Mutating an antibody against a polymerase/histidinol phosphatase domain

The target is a polymerase/histidinol phosphatase N-terminal domain-containing protein from a Hydrogenedentes bacterium, possibly just one domain of it. The site is a mostly helical surface, with an acidic stretch beside a largely basic one.

Target sequence: MGLKIDLHVHTRRYSPCSRLDPERLVRQGVKAGLDGIVITEHHHQWLDEELAELVEAADAPGFLLLSGFEYMSRHGDLLVYGLEPNRVADLLPGMPPRDAVLMVRLWGGVCIAAHPTRAGMGFDEEILTLPVDAIEVCSTNLQPHEQRLARKLAQQAGKPAIAASDAHHLPDVGAYAAEFDDPIRSMRDLKRAIRRGRFRTVPQAPQEARTT

Starting antibody Fv: VH: QVQLTESGPGLVAPSQSLSITCTVSGFSLTSKRVHWVRQPPGKGLEWLVVINLRGNPDYNSALKSRLSISKDNSKSQVFLKMNSLQTDDTAMYYCARAKIMDYWGQGTTLTVSS VL: DIELTQSPATLSVTPGDSVSLSCRASQSLDDYLHWYQQKSHESPRLLIKYATQRFSGIPSRFSGSGSGTDFTLSINSVETEDFGMYFCQQSYSYPFTFGGGTKLEIK

Predicted structure:
Amino acid sequence: MGLKIDLHVHTRRYSPCSRLDPERLVRQGVKAGLDGIVITEHHHQWLDEELAELVEAADAPGFLLLSGFEYMSRHGDLLVYGLEPNRVADLLPGMPPRDAVLMVRLWGGVCIAAHPTRAGMGFDEEILTLPVDAIEVCSTNLQPHEQRLARKLAQQAGKPAIAASDAHHLPDVGAYAAEFDDPIRSMRDLKRAIRRGRFRTVPQAPQEARTT
Amino acid sequence: QVQLTESGPGLVAPSQSLSITCTVSGFSLTSKRVHWVRQPPGKGLEWLVVINLRGNPDYNSALKSRLSISKDNSKSQVFLKMNSLQTDDTAMYYCARAKIMDYWGQGTTLTVSS
Amino acid sequence: DIELTQSPATLSVTPGDSVSLSCRASQSLDDYLHWYQQKSHESPRLLIKYATQRFSGIPSRFSGSGSGTDFTLSINSVETEDFGMYFCQQSYSYPFTFGGGTKLEIK
């Protein structure tokens, strides 16, 4: 039985575009059947003590709550996980995506290309050679045709496909998630699991062989 | 096992200050928040204040000017102070654990009388 | 502040009866509504959390329902140990508030 984790969530505390109350986030995740959430604010990573307060508020011992952040590159957004807190400020917005990915890797983090085919917000063709660890192919902010394009893009780039909600409102939490077979209890475990590429989208994509 | 125990002076004169202590066991004050709630004799429950894991409070605004809360994590103790006591502050004072107040102490009675 | 209105104020019943206690909120709480029992000379005891979830050790004759603004605590086949006060409480926002209570008493 795999662990279901939503890797892409914004809250109103640190993402101005989000209406999502962080005090309700963990309980919403439990209701959605998630085992964990990684908060990914725009250019902000939560402190562990802040996360501990959210888990306490939800009365959900054992729920995995972590933080990375969403980095805005010159072309496209990156989900960044596993950097030391002081490194978040050192990763300046607006860098070429390749430079940002390489710096994150140098610092021991992992990167996912966020919603790469989203109209007006996606990557250009350089994504095919970016050394990201996965490509986000399902989110609430991708139209169905954009999701199909993102899956094709992940296949062409030779990168694992991953799903996450990109929630900005509570009902969107867990609408898409990643299911991992690896045990995950920390950011270190999450980084290892992402690097291994052994995960599935939730809900599982219509399997092409099954739909024919 | 989770336990909370309140202790206080019992009887206090009007205009004086109250200090009461909640001593906890079976959990850490760095892992759960603690509330104070009071109940006047024969009446309902009134929420007063909470102190979170980091020591930051949220006060009932109706009483905020007279209340302060603090804690000592190493002693497993939470402290409530209330100034300018009046006879209508006479009540049972409870501490309770966690966001949803799942475990309560047995309470300590405060009587404000001349 | 969020106001909680409990009704009825008093229920007089015979052991074995089934009862329902009402709590109405002045605004939507989603499911951030909890039920407590308080027997004479005791501290409150959590019965139901998040509108419907029985707390550990609570007998199955207690159940909760509702969401939003209207909530119900049901006791199926009241036992003699169930007589006392019942309070609803919201954790939607600070300050936390309680209803005025329903007294369950023997007829």

Every structure and effect on binding here is computed, not measured. H: and L: mark the antibody's heavy and light chains, each numbered sequentially, and unprefixed residues belong to the target. Each step mutates the template, the best design so far, and is compared with it.

1. Q: H:Arg33 forms a salt bridge with Glu56, while L:Tyr92 packs and hydrogen-bonds against Arg24. Do H:R33E and L:Y92P strengthen binding? A: No, predicted binding gets far weaker, and no reliable pose emerges. Glutamate probably repels the acidic helix, though the proline could also be responsible.

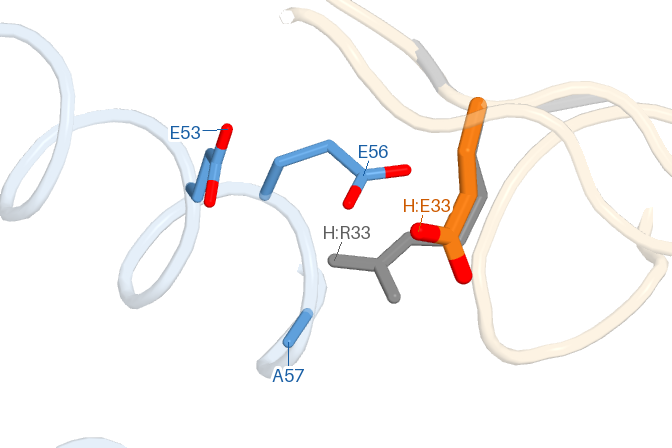
H:R33E overlaid on the template's pose near Glu53, Glu56 and Ala57, with the old side chain gray, the new one orange and target residues blue. Here and below, any dashes link polar atoms that lie close in one sampled model; only those that persist from model to model count as bonds in the text.

2. Q: H:Arg54 pairs with Glu49 and rests on Glu53; L:Tyr92 lies against Arg24. Does the H:R54M, L:Y92L variant gain or lose affinity? A: It gains predicted affinity and becomes the template. H:Met54 keeps the packing, both it and H:Leu53 add backbone hydrogen bonds to Glu53, and H:Arg33 now bridges to Glu53 too. L:Leu92 only grazes Arg24, so a better-seated heavy chain is the likelier explanation.

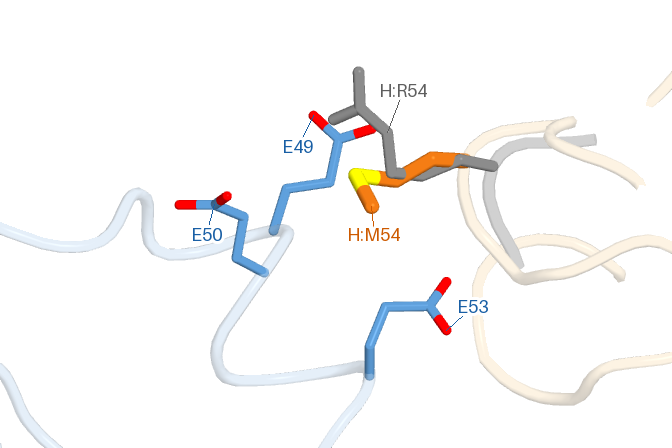
H:R54M beside Glu49, Glu50 and Glu53.

3. Q: H:Ser31 and H:Lys32 only brush Glu56. Up, down or flat: how do H:S31N and H:K32I affect binding? A: Sharply down, in the prediction. The new residues make just as little contact, but H:Leu53, H:Met54 and H:Lys99 lose backbone hydrogen bonds to the acidic helix. The mutations may unsettle neighboring loops.

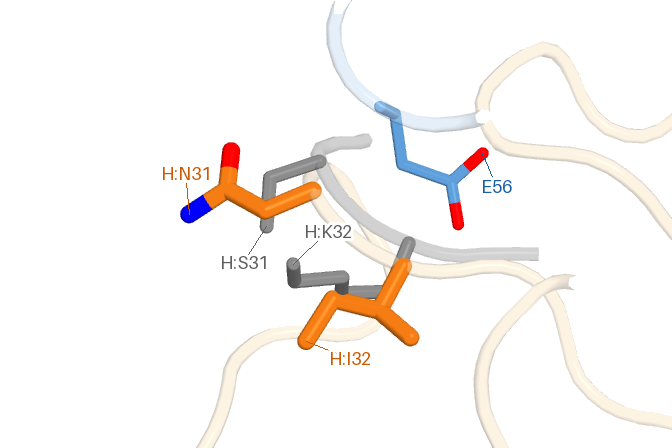
H:S31N and H:K32I near Glu56.

4. Q: H:Ser31 sits at the fringe of Glu56. Does H:S31F alone strengthen binding? A: No, modelled binding is much weaker. The ring finds no real contact, and H:Met54 loses its hydrogen bond to Glu53. Perhaps the loop needs a small residue here.

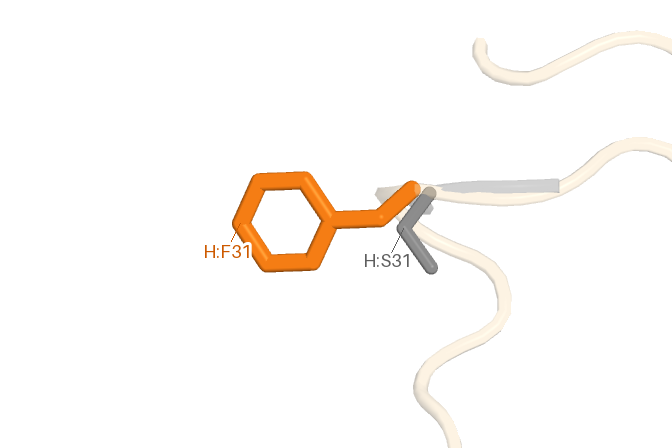
H:S31F, with no target residue close enough to draw.

5. Q: H:Leu53 packs on Ala52, Glu53 and Glu56, and L:Tyr50 on Arg27. Is affinity gained or lost with H:L53F and L:Y50W? A: Predicted affinity is lost. H:Phe53 keeps the same partners and L:Trp50 adds Ala58 and Asp59, but H:Arg33 loosens against Glu56 and H:Met54 drops its hydrogen bond. Either bulkier residue could be displacing the heavy chain.

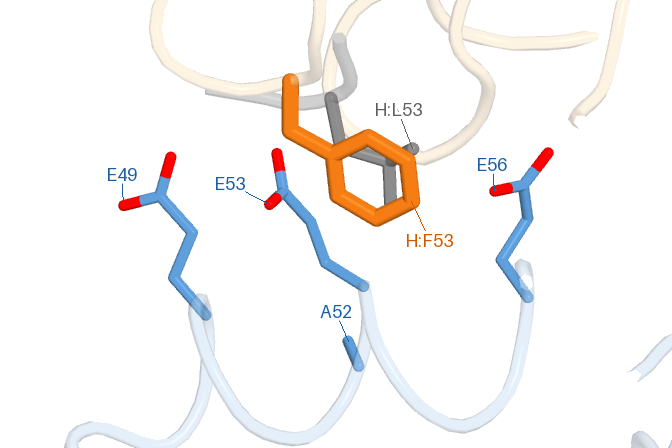
H:L53F among Glu49, Ala52, Glu53 and Glu56.

6. Q: H:Ala98 hardly meets Glu56, and L:Tyr50 leans on Arg27. Up, down or flat for H:A98V with L:Y50V? A: Far down, with no dependable complex predicted. Valine may be too short to cover Arg27, or may crowd the base of the third heavy-chain loop.

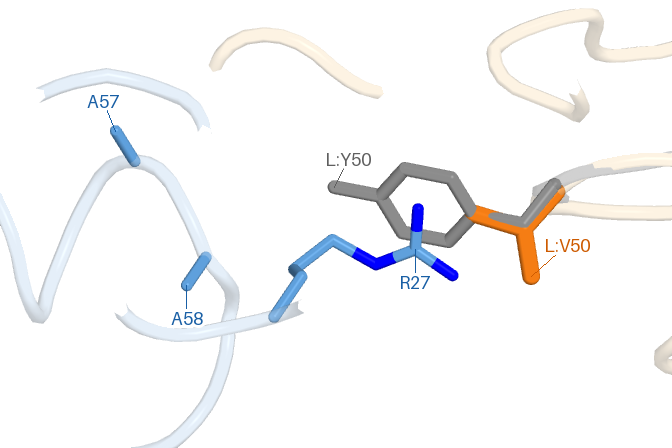
L:Y50V overlaid on the template's pose near Arg27, Ala57 and Ala58.

7. Q: H:Arg33 bridges Glu53 and Glu56, while H:Met54 packs on Glu49 and Glu53. Do H:R33Y and H:M54R strengthen binding? A: No, computed binding is far weaker and the pose is uncertain. Arginine at H:54 apparently cannot replace the charge removed from H:33.

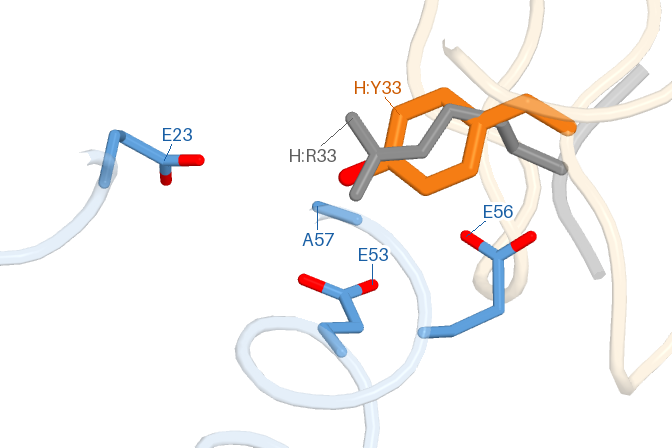
H:R33Y with Glu23, Glu53, Glu56 and Ala57.

8. Q: L:Asp31 pairs with Arg27 and Lys31, and L:Leu92 grazes Arg24. Does the L:D31E, L:L92Y variant gain or lose affinity? A: It gains in the model, and both mutations carry forward. The restored tyrosine again packs and hydrogen-bonds against Arg24, L:Glu31 bridges only to Arg27, and L:Tyr50 reaches Asp59. Renewed cover of Arg24 plausibly helps, though neither mutation is isolated.

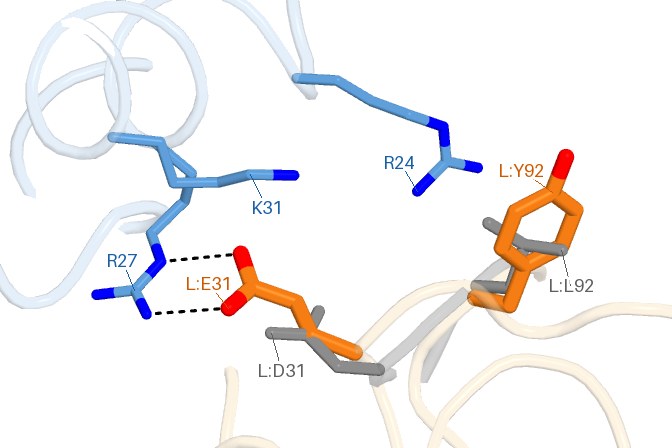
L:D31E and L:L92Y facing Arg24, Arg27 and Lys31.

9. Q: H:Lys99 pairs with Glu23 and contacts Glu56 and Ala57; L:Phe55 has no lasting target contact. Up, down or flat for H:K99R with L:F55V? A: Flat, as predicted, so the template stays. H:Arg99 keeps the same contacts, suggesting that either positive side chain serves. L:Val55 stays clear of the target, while L:Tyr32 and L:Tyr50 lose some contact.

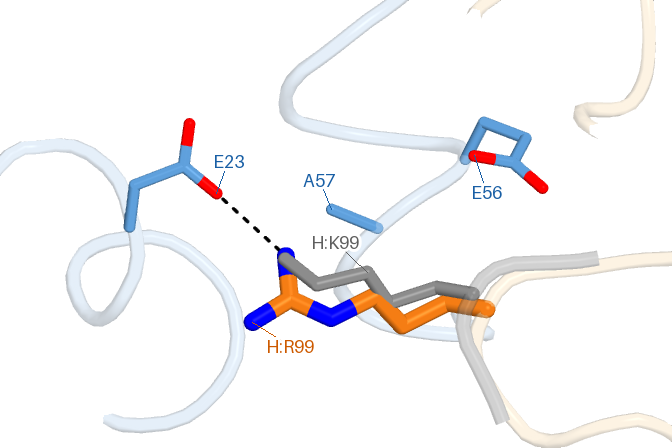
H:K99R with Glu23, Glu56 and Ala57.

10. Q: H:Arg33 pairs with Glu53 and Glu56 and hydrogen-bonds to the Glu53 backbone. Does H:R33L strengthen binding? A: No, predicted binding falls steeply, leaving no trustworthy pose. Leucine offers neither charge nor side-chain hydrogen bonds to these glutamates, which likely explains the drop.

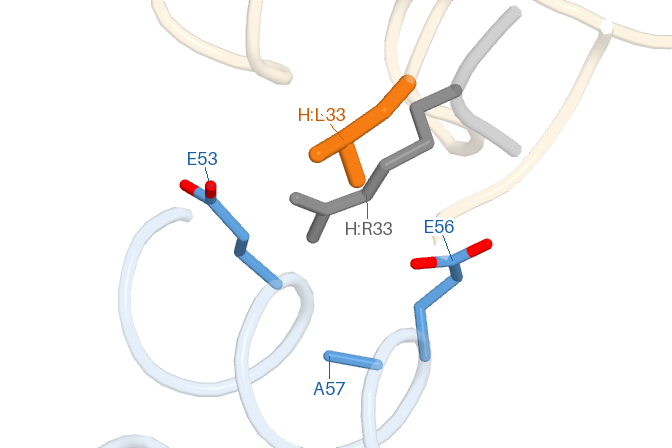
H:R33L beside Glu53, Glu56 and Ala57.

11. Q: With H:Arg33 holding those same glutamates, does the charge-preserving H:R33K gain or lose affinity? A: It loses a great deal of predicted affinity, again without a settled pose. Charge alone seems insufficient: arginine's broad guanidinium group can engage several partners more readily than lysine's single amine.

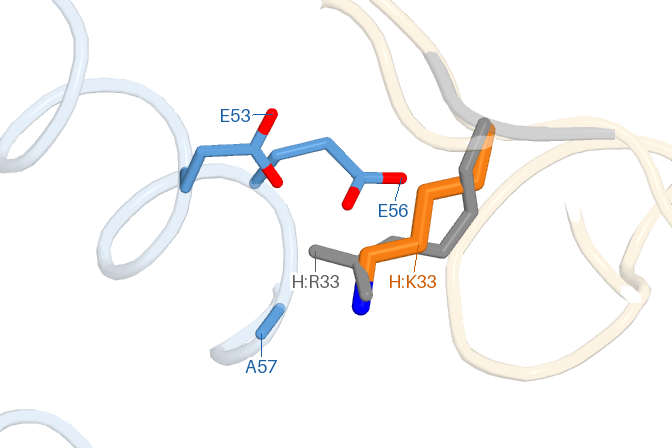
H:R33K overlaid on the template's pose near Glu53, Glu56 and Ala57.

12. Q: H:Ser31 skims Glu56, and L:Asp30 forms a salt bridge with Lys31. Up, down or flat for H:S31Y with L:D30F? A: Far down, and the model cannot place the antibody reliably. Phenylalanine cannot form that salt bridge, but step 4 suggests a ring at H:31 could be damaging enough by itself.

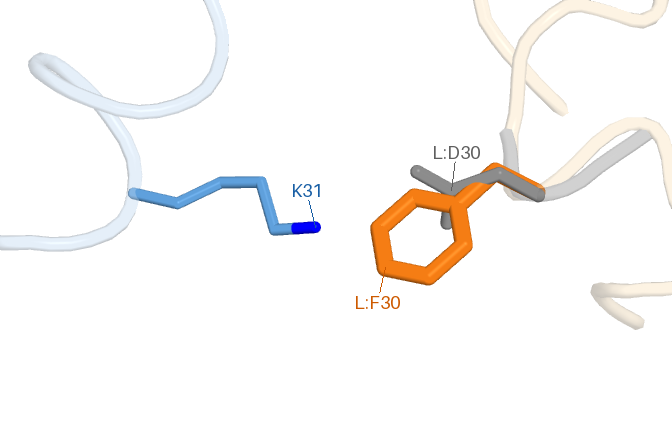
L:D30F overlaid on the template's pose near Lys31.

13. Q: H:Arg33 links Glu53 and Glu56. Does H:R33Y, this time alone, strengthen binding? A: No, predicted binding is weaker, though less drastically than with leucine or lysine. Tyrosine hydrogen-bonds to both glutamates and packs on Glu56, probably imitating part of arginine's role without the salt bridges.

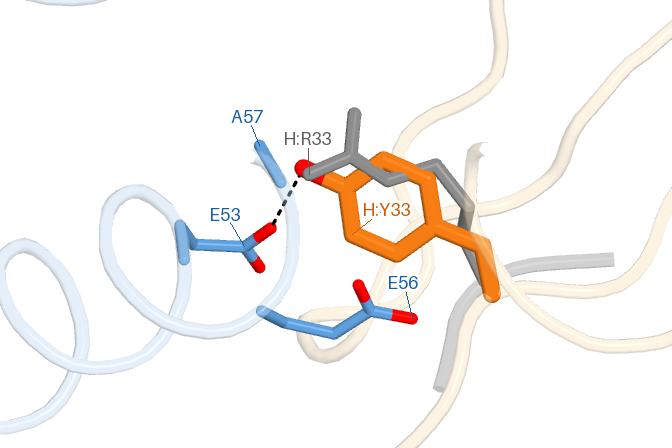
H:R33Y next to Glu53, Glu56 and Ala57.

14. Q: H:Leu53 nestles against Ala52, Glu53 and Glu56. Does H:L53Y gain or lose affinity? A: It suffers a large predicted loss, with no convincing pose. Together with step 5, this suggests that the spot suits a compact aliphatic side chain better than a ring.

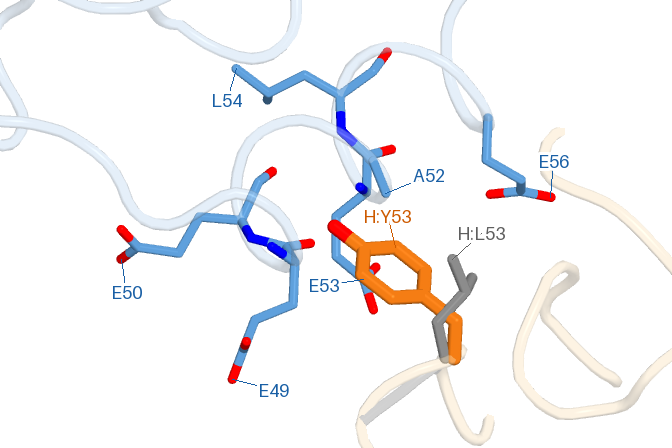
H:L53Y overlaid on the template's pose near Glu49, Ala52, Glu53 and Glu56.

15. Q: L:Tyr50 packs on Arg27 and Asp59 and hydrogen-bonds to the Ala57 backbone. Up, down or flat for L:Y50F? A: Up, by prediction, making this the template. Phenylalanine gives up the hydrogen bond but adds packing on Ala58. H:Asn52 gains a hydrogen bond to Glu53, and L:Glu31 a salt bridge to Lys31. Without the hydroxyl, the ring may settle more snugly.

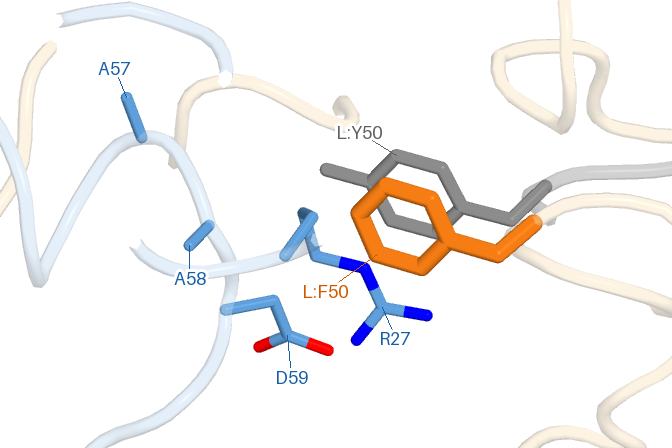
L:Y50F with Arg27, Ala57, Ala58 and Asp59.

16. Q: H:Ala98 barely reaches Glu56, and L:Phe50 covers Arg27, Ala58 and Asp59. Do H:A98S and L:F50Y strengthen binding? A: No, modelled binding gets weaker. H:Ser98 remains peripheral, the tyrosine misses Ala58, and H:Lys32 stops packing on Glu56. This fits step 15 in reverse, although the serine may contribute.

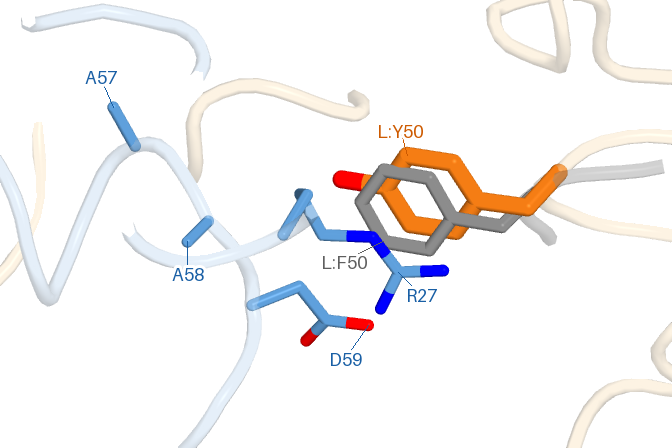
L:F50Y with Arg27, Ala57, Ala58 and Asp59.

17. Q: L:Tyr32 packs on Arg24 and Arg27, while L:Gln53 just brushes Arg27. Is affinity gained or lost with L:Y32K and L:Q53E? A: Much predicted affinity is lost. L:Glu53 forms a salt bridge with Arg27, but L:Lys32 only grazes Glu23, H:Arg33 lets go of Glu53, and H:Lys32 leaves Glu56. Replacing a ring with a positive charge beside two arginines probably outweighs the new pairing.

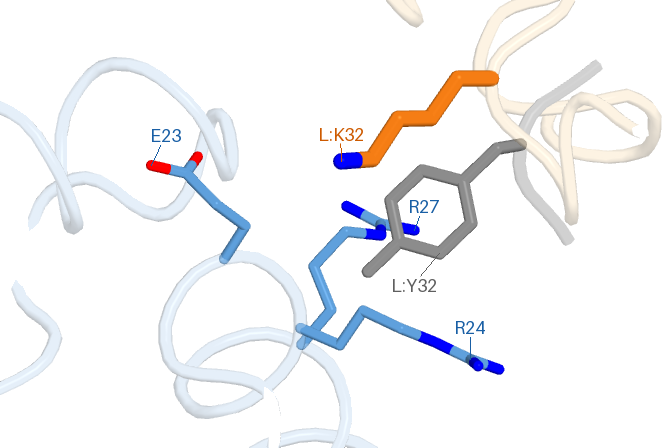
L:Y32K near Glu23, Arg24 and Arg27.

The best design comes from step 15. It carries H:R54M, L:D31E and L:Y50F, has a confidently modelled interface, and is predicted to bind far better than the start.

Final sequence: VH: QVQLTESGPGLVAPSQSLSITCTVSGFSLTSKRVHWVRQPPGKGLEWLVVINLMGNPDYNSALKSRLSISKDNSKSQVFLKMNSLQTDDTAMYYCARAKIMDYWGQGTTLTVSS VL: DIELTQSPATLSVTPGDSVSLSCRASQSLDEYLHWYQQKSHESPRLLIKFATQRFSGIPSRFSGSGSGTDFTLSINSVETEDFGMYFCQQSYSYPFTFGGGTKLEIK

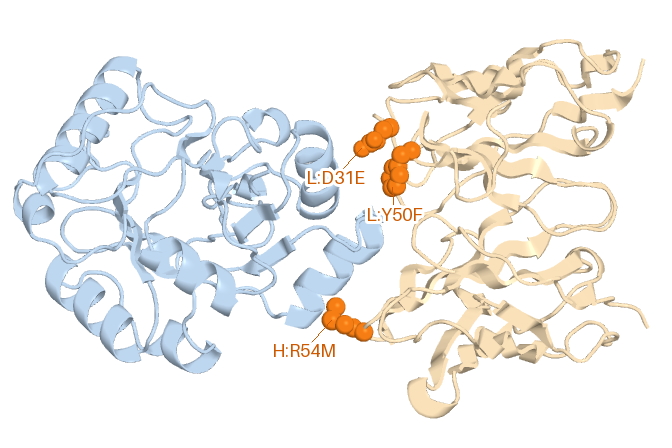
The final complex, with the target pale blue, the antibody pale orange and side chains differing from the start as orange spheres.

What does this target want? On its acidic stretch, the predictions favor arginine specifically at H:33, bridging Glu53 and Glu56, with leucine at H:53 and probably methionine at H:54 packing alongside. H:Asn52 adds a hydrogen bond and L:Lys49 pairs with Asp59, though neither was varied. Lysine or arginine at H:99 can meet Glu23.

On the basic stretch, the favored design places acids at L:30 and L:31 toward Lys31 and Arg27, and tyrosines at L:32 and L:92 against the arginines. Phenylalanine is preferred at L:50, spanning Arg27, Ala58 and Asp59.

The predictions argue against replacing H:Arg33, putting rings at H:31 or H:53 and, less certainly, adding positive charge at L:32. They also caution that a residue with little target contact may still matter, and that a new salt bridge need not improve the whole interface.